The target is the ATP-cone domain-containing protein from Culicoidibacter larvae.

Target sequence: MSLTVYYHEVIKRDGLRERFDVIKIVNAIQKAAWATGTELDYEVVQQKITAPIERAVTERAMQVEEIQDMVEVALMQEYPKVAKAYILYRDTRNRERAKREAAREQNR

Starting antibody Fv, numbered sequentially along each chain: VH: EVKLVESGGGLVKPGGSLKLSCTASGITFSHYYMSWVRQIPEKRLEWVASIAYGGVTFYPDSVKGRFTISRDNVRNILYLQMSSLRSEDTALYYCARRTTLDYWGQGTLVTVSS VL: DIVMTQAAFSNPVTLGTSASISCRSTKSLLEGDGTLYVYWYLQKPGQSPQLLIYQGSKRYSGVPDRFSSSGSGTDFTLRISRVEAEDVGVYYCAQNLEGLLTFGGGTKLEIK

Here is the predicted structure of the unmutated complex.
Amino acid sequence: MSLTVYYHEVIKRDGLRERFDVIKIVNAIQKAAWATGTELDYEVVQQKITAPIERAVTERAMQVEEIQDMVEVALMQEYPKVAKAYILYRDTRNRERAKREAAREQNR
Amino acid sequence: EVKLVESGGGLVKPGGSLKLSCTASGITFSHYYMSWVRQIPEKRLEWVASIAYGGVTFYPDSVKGRFTISRDNVRNILYLQMSSLRSEDTALYYCARRTTLDYWGQGTLVTVSS
Amino acid sequence: DIVMTQAAFSNPVTLGTSASISCRSTKSLLEGDGTLYVYWYLQKPGQSPQLLIYQGSKRYSGVPDRFSSSGSGTDFTLRISRVEAEDVGVYYCAQNLEGLLTFGGGTKLEIK
């Protein structure tokens, strides 16, 4: 029997599908942690944050927003200060995206 | 035993480039953030760059765009690529483990002079 | 940028007595979780800096308990009880909030 773990796809906001890439999650968390003066422990991130998400993606395809919600919940448990920064960063990006979309609609 | 050894320092003219290396042993290098800190002659310490174990990099404005930190997790080597060097970059450059800087190397001297 | 300020020299101390080294920041380093984001390093003559205290009051592994640190949001003190000859050197405070690591100018501890 194969011991290879297969992940389902991630579904983006526009409906396009892409391969699950745990490194993107790690990089996003590390940027948020840096803003708070927090150094992430390799083992804690692996065991408490990314491994649960990886297990979930083996069960079904997941929306990007679902994965981000899982990251926030896990961060709140392990690194609350980082979780706050992560949430605020995500909210800022969503607001800026909405502004660009509104600007394109007005220029039609 | 944790050991960090810097190399690659030397004399370079303003506007020049230099690449520093730091070889690490006695630790699981790939699991740690790593940093470069410089000591300007006399006493002042200045943070120069950090890199997370996932590869994300961080810089102060004083070197952003001129310096690039990188790592080779197979060889356990930390790098600092410096370009557009200025006289104020003259310093003893330390490699340090983590952003808490809990282990330091001995430093390698960079002198930027005409 | 958060500026860390230290006096360049402390008064020389007699072996076996206590010394205090002060550091001041331009912005509060106390976060809402009660953590004080200040660090202390010692650079002995001819050596690289070494970590003494992290996150305000936590002693790094192997640091003697005669080193302690206290502080408010902008004022910090490193205390050395029973000063020994090996404590001679320059003490730096540092902070890592707002995505920047910045150091004080260092305070030289001298023995009488």
């Amino acid at each position: 029997m194969s011991l290879t773990v297969y992940y389902h796809e991630v579904i983006k906001r526009d409906g396009l599908r892409e391969r699950f890439d745990v490194i993107k999650i790690v990089n996003a968390i590390q940027k948020a942690a840096w803003a708070t003066g927090t150094e992430l422990d390799y083992e804690v991130v692996q065991q408490k944050i990314t491994a649960p998400i990886e297990r979930a993606v083996t069960e079904r395809a997941m929306q990007v927003e679902e994965i981000q919600d899982m990251v926030e919940v896990a961060l709140m448990q392990e690194y609350p200060k980082v979780a706050k920064a992560y949430i605020l960063y995500r909210d800022t990006r969503n607001r800026e995206r909405a502004k660009r979309e509104a600007a394109r609609e007005q220029n039609r | 035993e944790v050991k960090l050894v810097e190399s690659g320092g030397g004399l370079v003219k303003p506007g020049g480039s230099l690449k520093l290396s730091c070889t690490a042993s006695g630790i699981t290098f790939s699991h740690y953030y790593m940093s470069w800190v410089r000591q300007i002659p006399e006493k002042r310490l200045e943070w120069v760059a950090s890199i997370a174990y996932g590869g994300v990099t961080f810089y102060p404005d004083s070197v952003k765009g001129r310096f690039t930190i990188s790592r080779d997790n197979v060889r356990n080597i930390l790098y600092l690529q410096m370009s557009s060097l200025r006289s104020e970059d003259t310093a003893l450059y330390y490699c340090a483990r983590r952003t808490t800087l809990d282990y330091w190397g001995q430093g390698t001297l960079v002198t930027v002079s005409s | 940028d958060i500026v860390m300020t230290q006096a360049a020299f402390s008064n020389p101390v007699t072996l076996g007595t206590s010394a205090s080294i002060s550091c001041r920041s331009t912005k509060s380093l106390l976060e809402g979780d009660g953590t004080l984001y200040v660090y202390w390093y010692l650079q002995k003559p001819g050596q690289s800096p070494q970590l003494l205290i992290y996150q305000g009051s936590k002693r790094y592994s192997g640091v003697p308990d005669r080193f302690s640190s206290s502080g408010s949001g902008t004022d910090f003190t490193l205390r050395i009880s029973r000063v020994e000859a090996e404590d001679v050197g320059v003490y730096y405070c540092a902070q890592n909030l707002e995505g920047l690591l910045t150091f004080g100018g260092g305070t030289k501890l001298e023995i009488k």

All structures and binding outcomes here are computed predictions, and none has been checked by experiment.

The first mutant is VH Y53→E + VL Y37→Q. VH Y53, in CDR-H2, rests against target D41 and Y42, while VL Y37, in CDR-L1, lies along target K81 and hydrogen-bonds to it. Predicted affinity falls sharply. No reliable binding pose emerges, so there are no new contacts to read. Trading two aromatic rings for flexible polar side chains probably removes too much packing surface, and the starting Fv remains the working design.

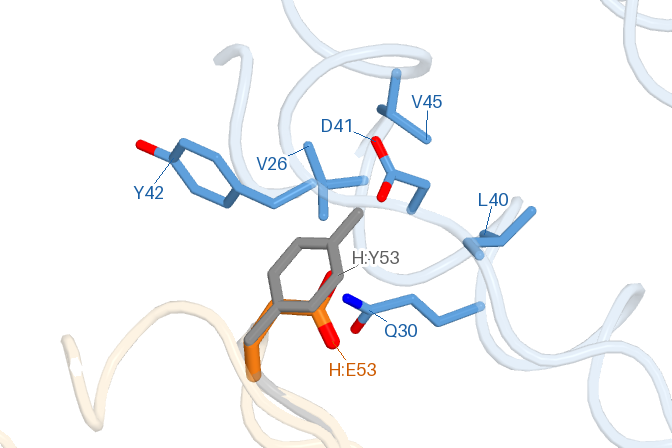
VH Y53→E laid onto the earlier pose, with the old side chain gray, the new one orange, and target residues including D41 and Y42 blue. The close-ups each come from a single predicted structure, whose polar contacts are dashed; the discussion ignores those that don't recur across predictions.

Next comes VH R98→K + VL Y37→H. VH R98, in CDR-H3, forms a salt bridge with target E39, and VL Y37 engages target K81. Predicted affinity rises, and this mutant becomes the working design. VH K98 still lies against target E39 but without the salt bridge, and VL H37 only grazes target T36, G37 and K81. These lighter contacts do not explain the gain, though the smaller side chains may be easier to accommodate.

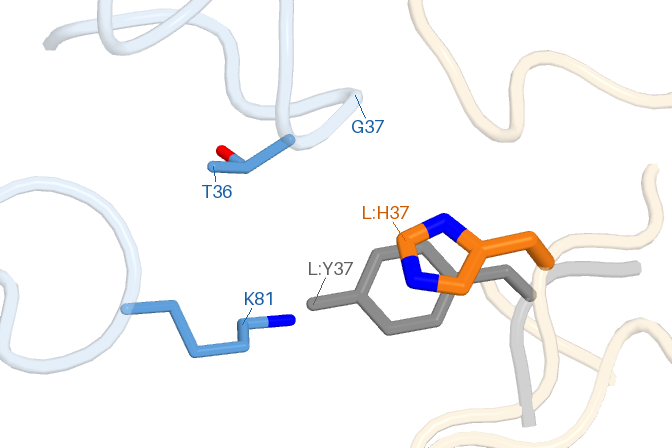
VL Y37→H beside target T36, G37 and K81.

VH H31→M + VL G99→F changes CDR-H1 and CDR-L3. VH H31 touches target Y42, and VL G99 hydrogen-bonds through its backbone to target W34. The result is a large fall in predicted affinity, and the pair is dropped. The Fv cannot be placed with confidence. A phenyl ring may not fit where glycine brings the loop so close to the target, although the methionine could also contribute.

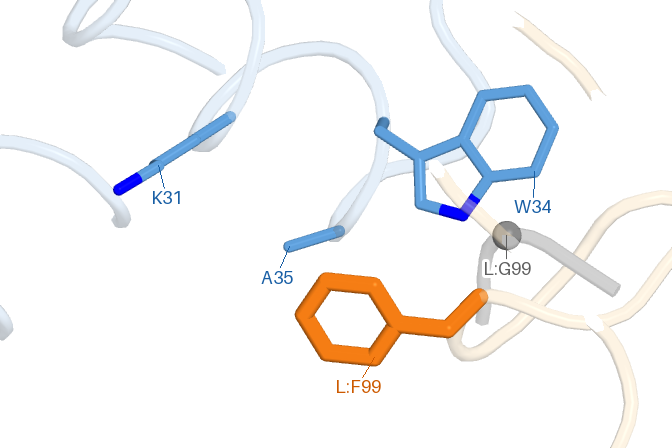
VL G99→F with target K31, W34 and A35.

VH A52→Q + VH Y53→M alters adjacent CDR-H2 residues. In the working design, the alanine sits against target Q30 and the tyrosine against target V26 and Y42. Predicted affinity falls steeply, so neither substitution is kept. There is no dependable pose to inspect, but glutamine plausibly crowds a tight spot, and methionine lacks the flat face of a ring.

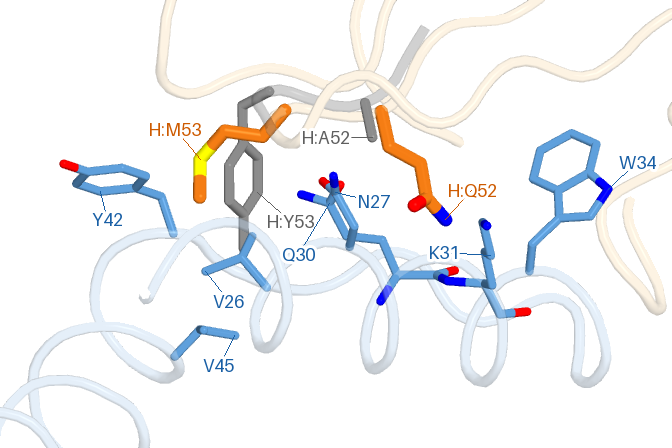
VH A52→Q + VH Y53→M overlaid on the earlier pose, near target V26, Q30 and Y42.

The next mutant is VH Y53→F + VL L100→D. VH Y53 contacts target V26 and Y42, and VL L100, in CDR-L3, just brushes target W34. Predicted affinity rises, and both substitutions enter the working design. VH F53 nestles among target Q30, L40, D41, Y42 and V45, while VL D100 hydrogen-bonds to target W34. VL H37 also settles against target G37, and VL G99 loses part of its hydrogen bonding to target W34. Shedding the hydroxyl may let the ring sit better in a partly hydrophobic patch, but the two effects cannot be separated.

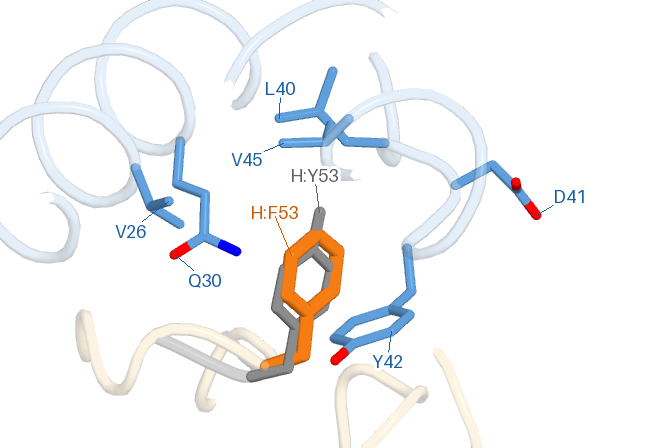
VH Y53→F among target Q30, L40, D41, Y42 and V45.

VL G99→D + VL D100→S replaces two hydrogen-bond partners of target W34, the glycine bonding backbone to backbone. Predicted affinity falls a long way, and the working design stands. The pose shifts, with VL D99 packing against and hydrogen-bonding to target W34 while VL S100 hardly reaches it. VH S50 comes away from target W34, and VL H37 from target G37. A side chain at VL 99 may make its own contact at the cost of displacing others.

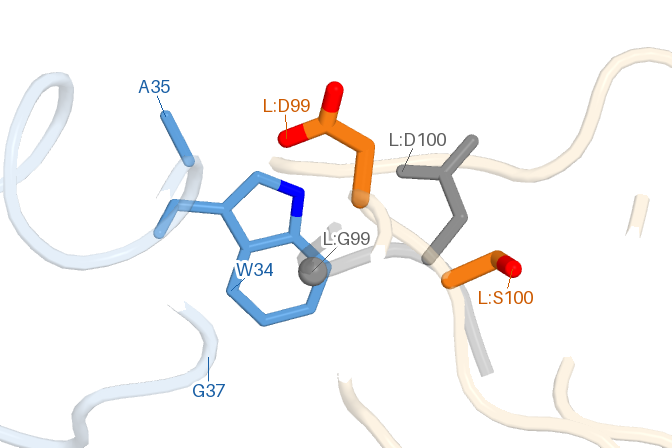
VL G99→D + VL D100→S next to target W34, A35 and G37.

In CDR-H2, VH S50→H + VH G55→Y enlarges two small residues. The serine touches target W34, and the glycine skims target N27 and Q30. This mutant shows a steep fall in predicted affinity and is set aside. VH H50 still meets target W34, and VH Y55 only grazes target N27. VH F53 gains target V26, but VH G54 loses its hydrogen bond to target Q30, and VH T99 and VL G99 lose their hold on target W34. The added bulk seems to push neighboring loops out of register.

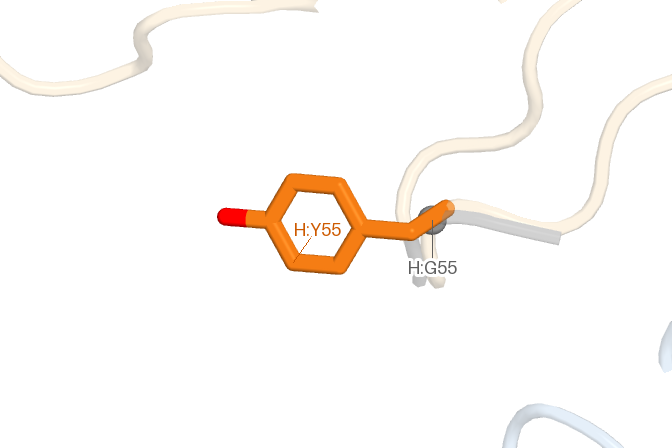
VH G55→Y, with no target residue near enough to draw.

VH F53→Y + VH K98→R restores two starting residues. VH F53 occupies the patch around target L40, Y42 and V45, and VH K98 leans on target E39. Predicted affinity falls heavily, so the reversions are discarded. The tyrosine keeps only target Y42, the arginine moves to target W34, and VL H37 slips off target G37. This fits a preference for a ring without a hydroxyl, though the arginine may share responsibility.

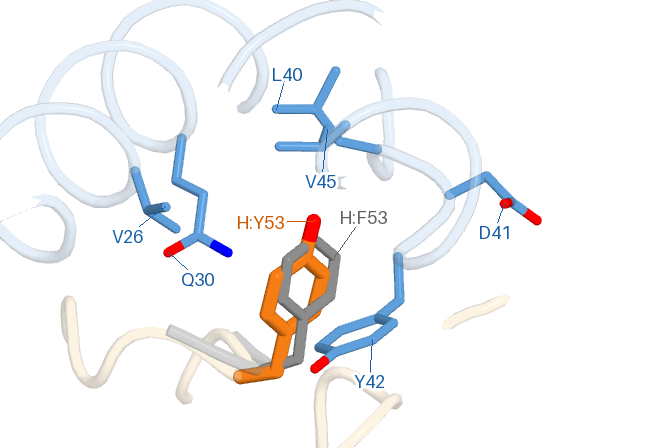
VH F53→Y with target V26, L40, Y42 and V45.

VH Y33→R + VH S50→D introduces two charges. VH Y33, in CDR-H1, lies against target E39, and VH S50 against target W34. Predicted affinity falls far below that of the working design, which is retained. No convincing complex forms in the prediction. Arginine could in principle pair with target E39, but burying a carboxylate beside the tryptophan ring may cost more than such a pair returns.

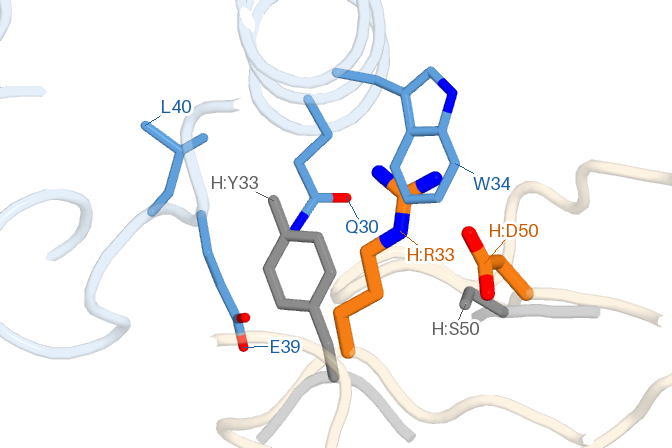
VH Y33→R + VH S50→D placed on the earlier pose, with target Q30, W34, E39 and L40.

VH F53→L + VH K98→N shortens the residues that contact the target Y42 patch and target E39, respectively. A large fall in predicted affinity follows, and neither is adopted. The binding pose is uncertain. Leucine is hydrophobic but may not span the patch as a phenyl ring does, and the asparagine's share of the loss is unknown.

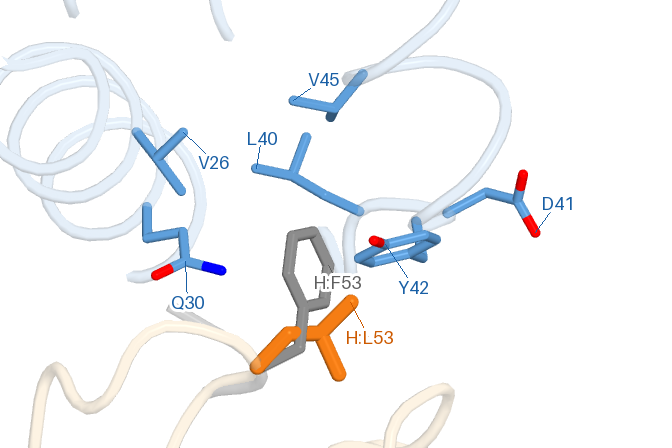
VH F53→L superimposed on the earlier pose, among target V26, L40, Y42 and V45.

VH Y33→L + VH A52→G trims the tyrosine that touches target E39 and the alanine that touches target Q30. Predicted affinity rises, and the pair is carried forward. VH L33 now packs against target W34, while VH G52 scarcely meets target Q30. The VH G54 backbone switches its hydrogen bond from target Q30 to N27, and the VH V56 backbone also bonds to target N27. VH F53 exchanges target Q30 and D41 for V26. Less bulk probably lets CDR-H2 reseat along the helix, with leucine offering the tryptophan a nonpolar neighbor.

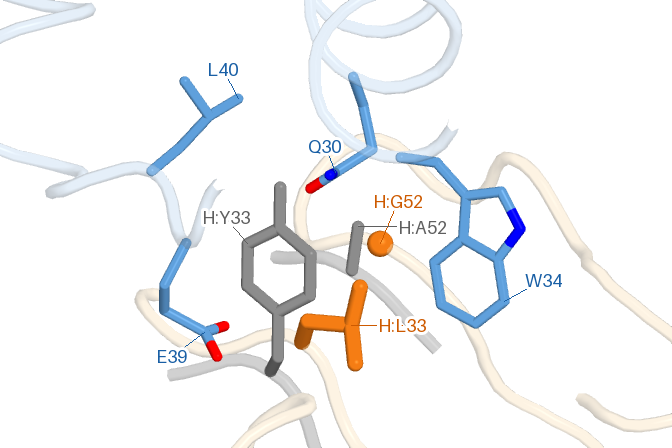
VH Y33→L + VH A52→G near target Q30, W34, E39 and L40.

Next is VH K98→S + VL L97→M. VH K98 rests on target E39, and VL L97, in CDR-L3, has only glancing contact with target A35, T36 and G37. Predicted affinity is essentially unchanged, and the working design stays. VH S98 hydrogen-bonds to target E39, and VL M97 remains as peripheral as the leucine. A positive charge at VH 98 therefore appears dispensable.

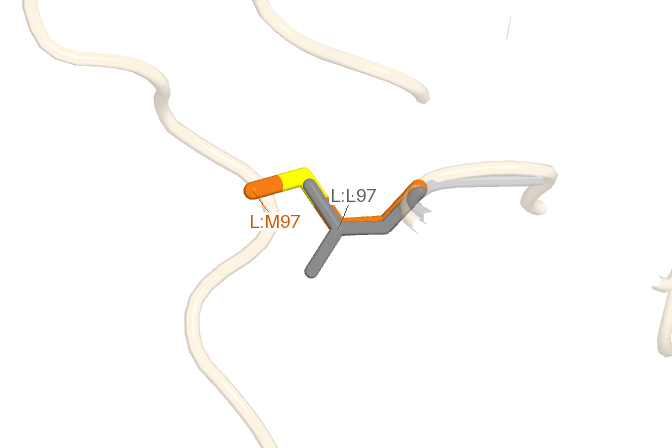
VL L97→M, with no target residue within drawing range.

VH F58→S + VL G99→R changes two neighbors of target W34. VH F58, in CDR-H2, covers target Q30, K31 and W34, and VL G99 bonds to the tryptophan's backbone. Predicted affinity falls sharply, and the mutant is dropped. Without a trustworthy pose, lost aromatic packing and crowding by the long arginine are both plausible causes.

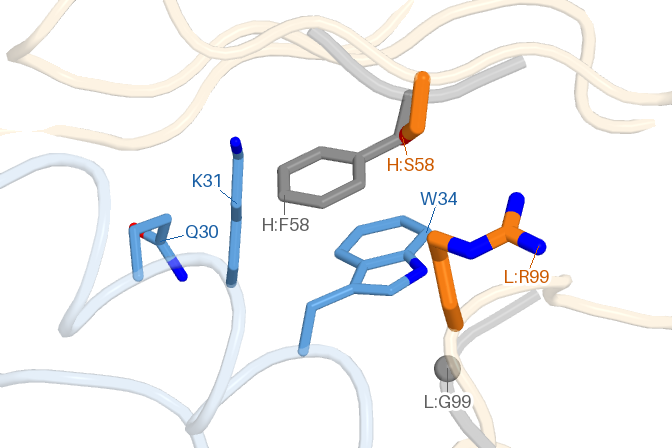
VH F58→S + VL G99→R laid onto the earlier pose, beside target Q30, K31 and W34.

VH S50→N + VH G52→S makes two modest polar additions to CDR-H2. VH S50 contacts target W34, and VH G52 lies just within reach of target Q30. The fall in predicted affinity is large, and the working design is kept. The mutant has no well-defined placement on the target. Every mutant that enlarges either position has fared badly, which suggests that there is little spare room here.

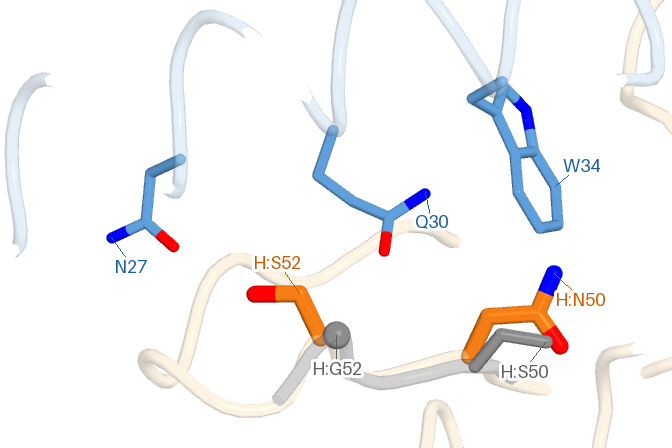
VH S50→N + VH G52→S on the earlier pose, with target N27, Q30 and W34.

In CDR-L1, the next mutant is VL D33→E + VL H37→N. The aspartate packs against target K81 and forms a salt bridge with it, and the histidine touches target G37. Predicted affinity holds about level, and the pair is not taken up. VL E33 preserves the salt bridge, while VL N37 only brushes target G37. Close packing by these two side chains seems to matter little.

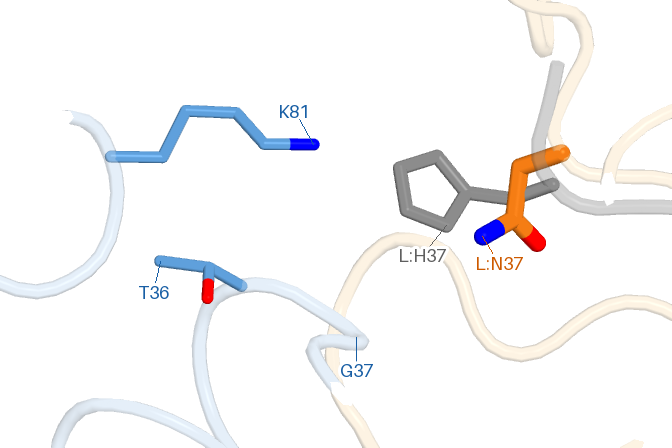
VL H37→N alongside target T36, G37 and K81.

VL N96→L + VL L97→I modifies CDR-L3, where the asparagine sits against target G37 and the leucine skims target A35, T36 and G37. There is no appreciable change in predicted affinity, so the working design stays. VL L96 barely reaches target G37, and VL I97 grazes target A35. VL G99 gains a backbone hydrogen bond to target W34, while VL D100 and VL L101 lose their contacts with it and VL H37 leaves target G37. The gain may offset the losses, or these contacts may be individually minor.

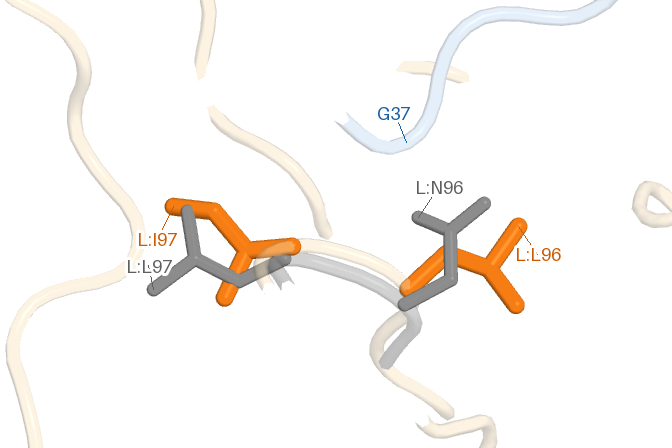
VL N96→L + VL L97→I next to target G37.

VH L33→F + VH F58→S adds one ring and removes another. VH L33 touches target W34, and VH F58 spans target Q30, K31 and W34. Predicted affinity falls steeply, and both are rejected. VH F33 turns to target Q30 and E39, while VH S58 touches and hydrogen-bonds to target W34 alone. VH G54 returns from target N27 to Q30, and the backbone bonds from VH V56 to target N27 and VH T100 to target E39 disappear. The larger residue may undo the close seating of CDR-H2, and serine probably cannot replace the ring's broad coverage.

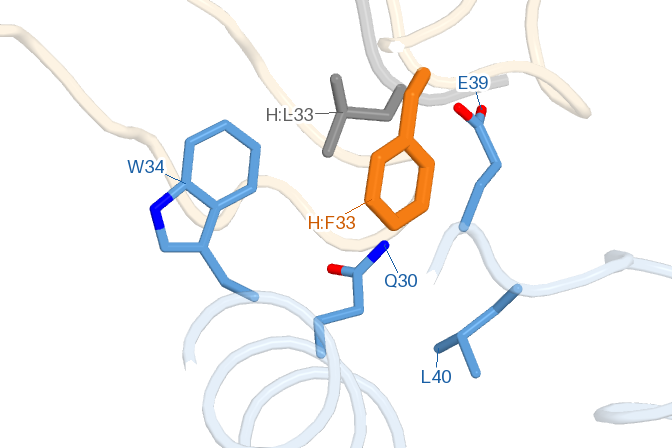
VH L33→F with target Q30, W34, E39 and L40.

VL D33→Y + VL D100→N removes two negative charges, one paired with target K81 and the other hydrogen-bonded to target W34. Predicted affinity stays about the same, and the working design is unaltered. VL Y33 makes only faint contact with target K81, as does VL N100 with target W34. Neither acid appears essential, perhaps because other residues engage the same partners.

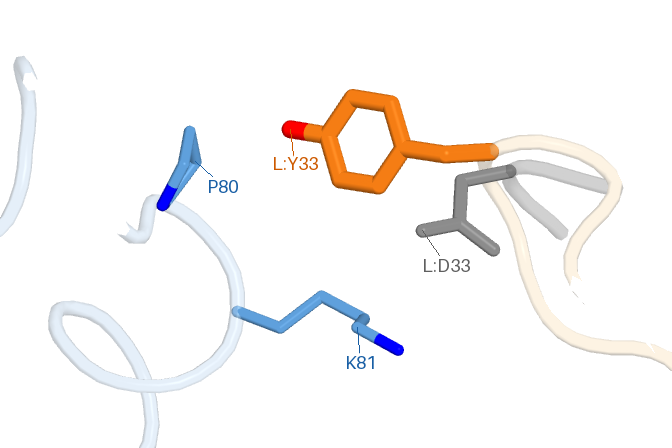
VL D33→Y near target P80 and K81.

The best design overall is the working design carrying VH Y33→L + VH A52→G + VH Y53→F + VH R98→K + VL Y37→H + VL L100→D. Its predicted affinity is far above that of the starting Fv, and its interface is modelled with confidence.

Final sequence: VH: EVKLVESGGGLVKPGGSLKLSCTASGITFSHYLMSWVRQIPEKRLEWVASIGFGGVTFYPDSVKGRFTISRDNVRNILYLQMSSLRSEDTALYYCARKTTLDYWGQGTLVTVSS VL: DIVMTQAAFSNPVTLGTSASISCRSTKSLLEGDGTLHVYWYLQKPGQSPQLLIYQGSKRYSGVPDRFSSSGSGTDFTLRISRVEAEDVGVYYCAQNLEGDLTFGGGTKLEIK

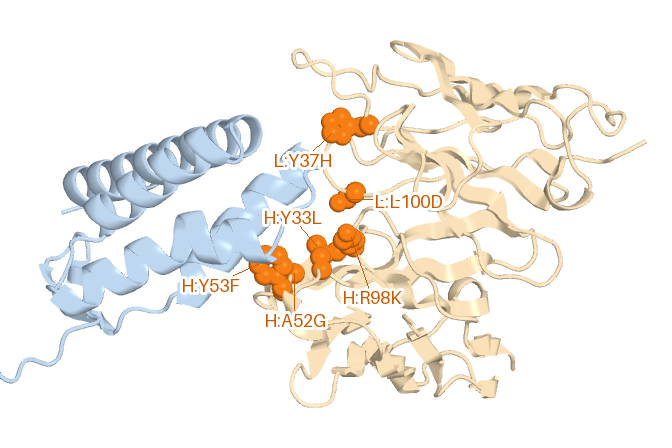
The whole final complex, with the target pale blue, the binder pale orange and the side chains that differ from the start as orange spheres.

The predictions favor a binder that encloses target W34 without crowding it. VH L33, framework VH W47, VH S50, VH F58, VH T99 and VL L101 surround this residue, and VL G99 bonds to its backbone. Phenylalanine is preferred at VH 53, against target V26, L40, Y42 and V45, and at VH 58, across target Q30, K31 and W34. Small residues are favored nearby: serine at VH 50 and glycine at VH 52 and VL 99. With leucine at VH 33, this arrangement accompanies backbone hydrogen bonds from CDR-H2 to target N27, while VH T99 and VH T100 hold target E39.

Other positions look more permissive. VL E31, VL D33 and VL T35 meet target K81, yet predicted affinity survives the loss of the acid at VL 33. It also tolerates serine at VH 98, asparagine at VL 37 or VL 100, and hydrophobic replacements at VL 96 and VL 97. Because all substitutions come in pairs, each single-position preference is an inference. On that basis, the predictions argue against added bulk at VH 50, VH 52 or VL 99, an aromatic or charged residue at VH 33, and replacing the phenylalanine at VH 53 or VH 58.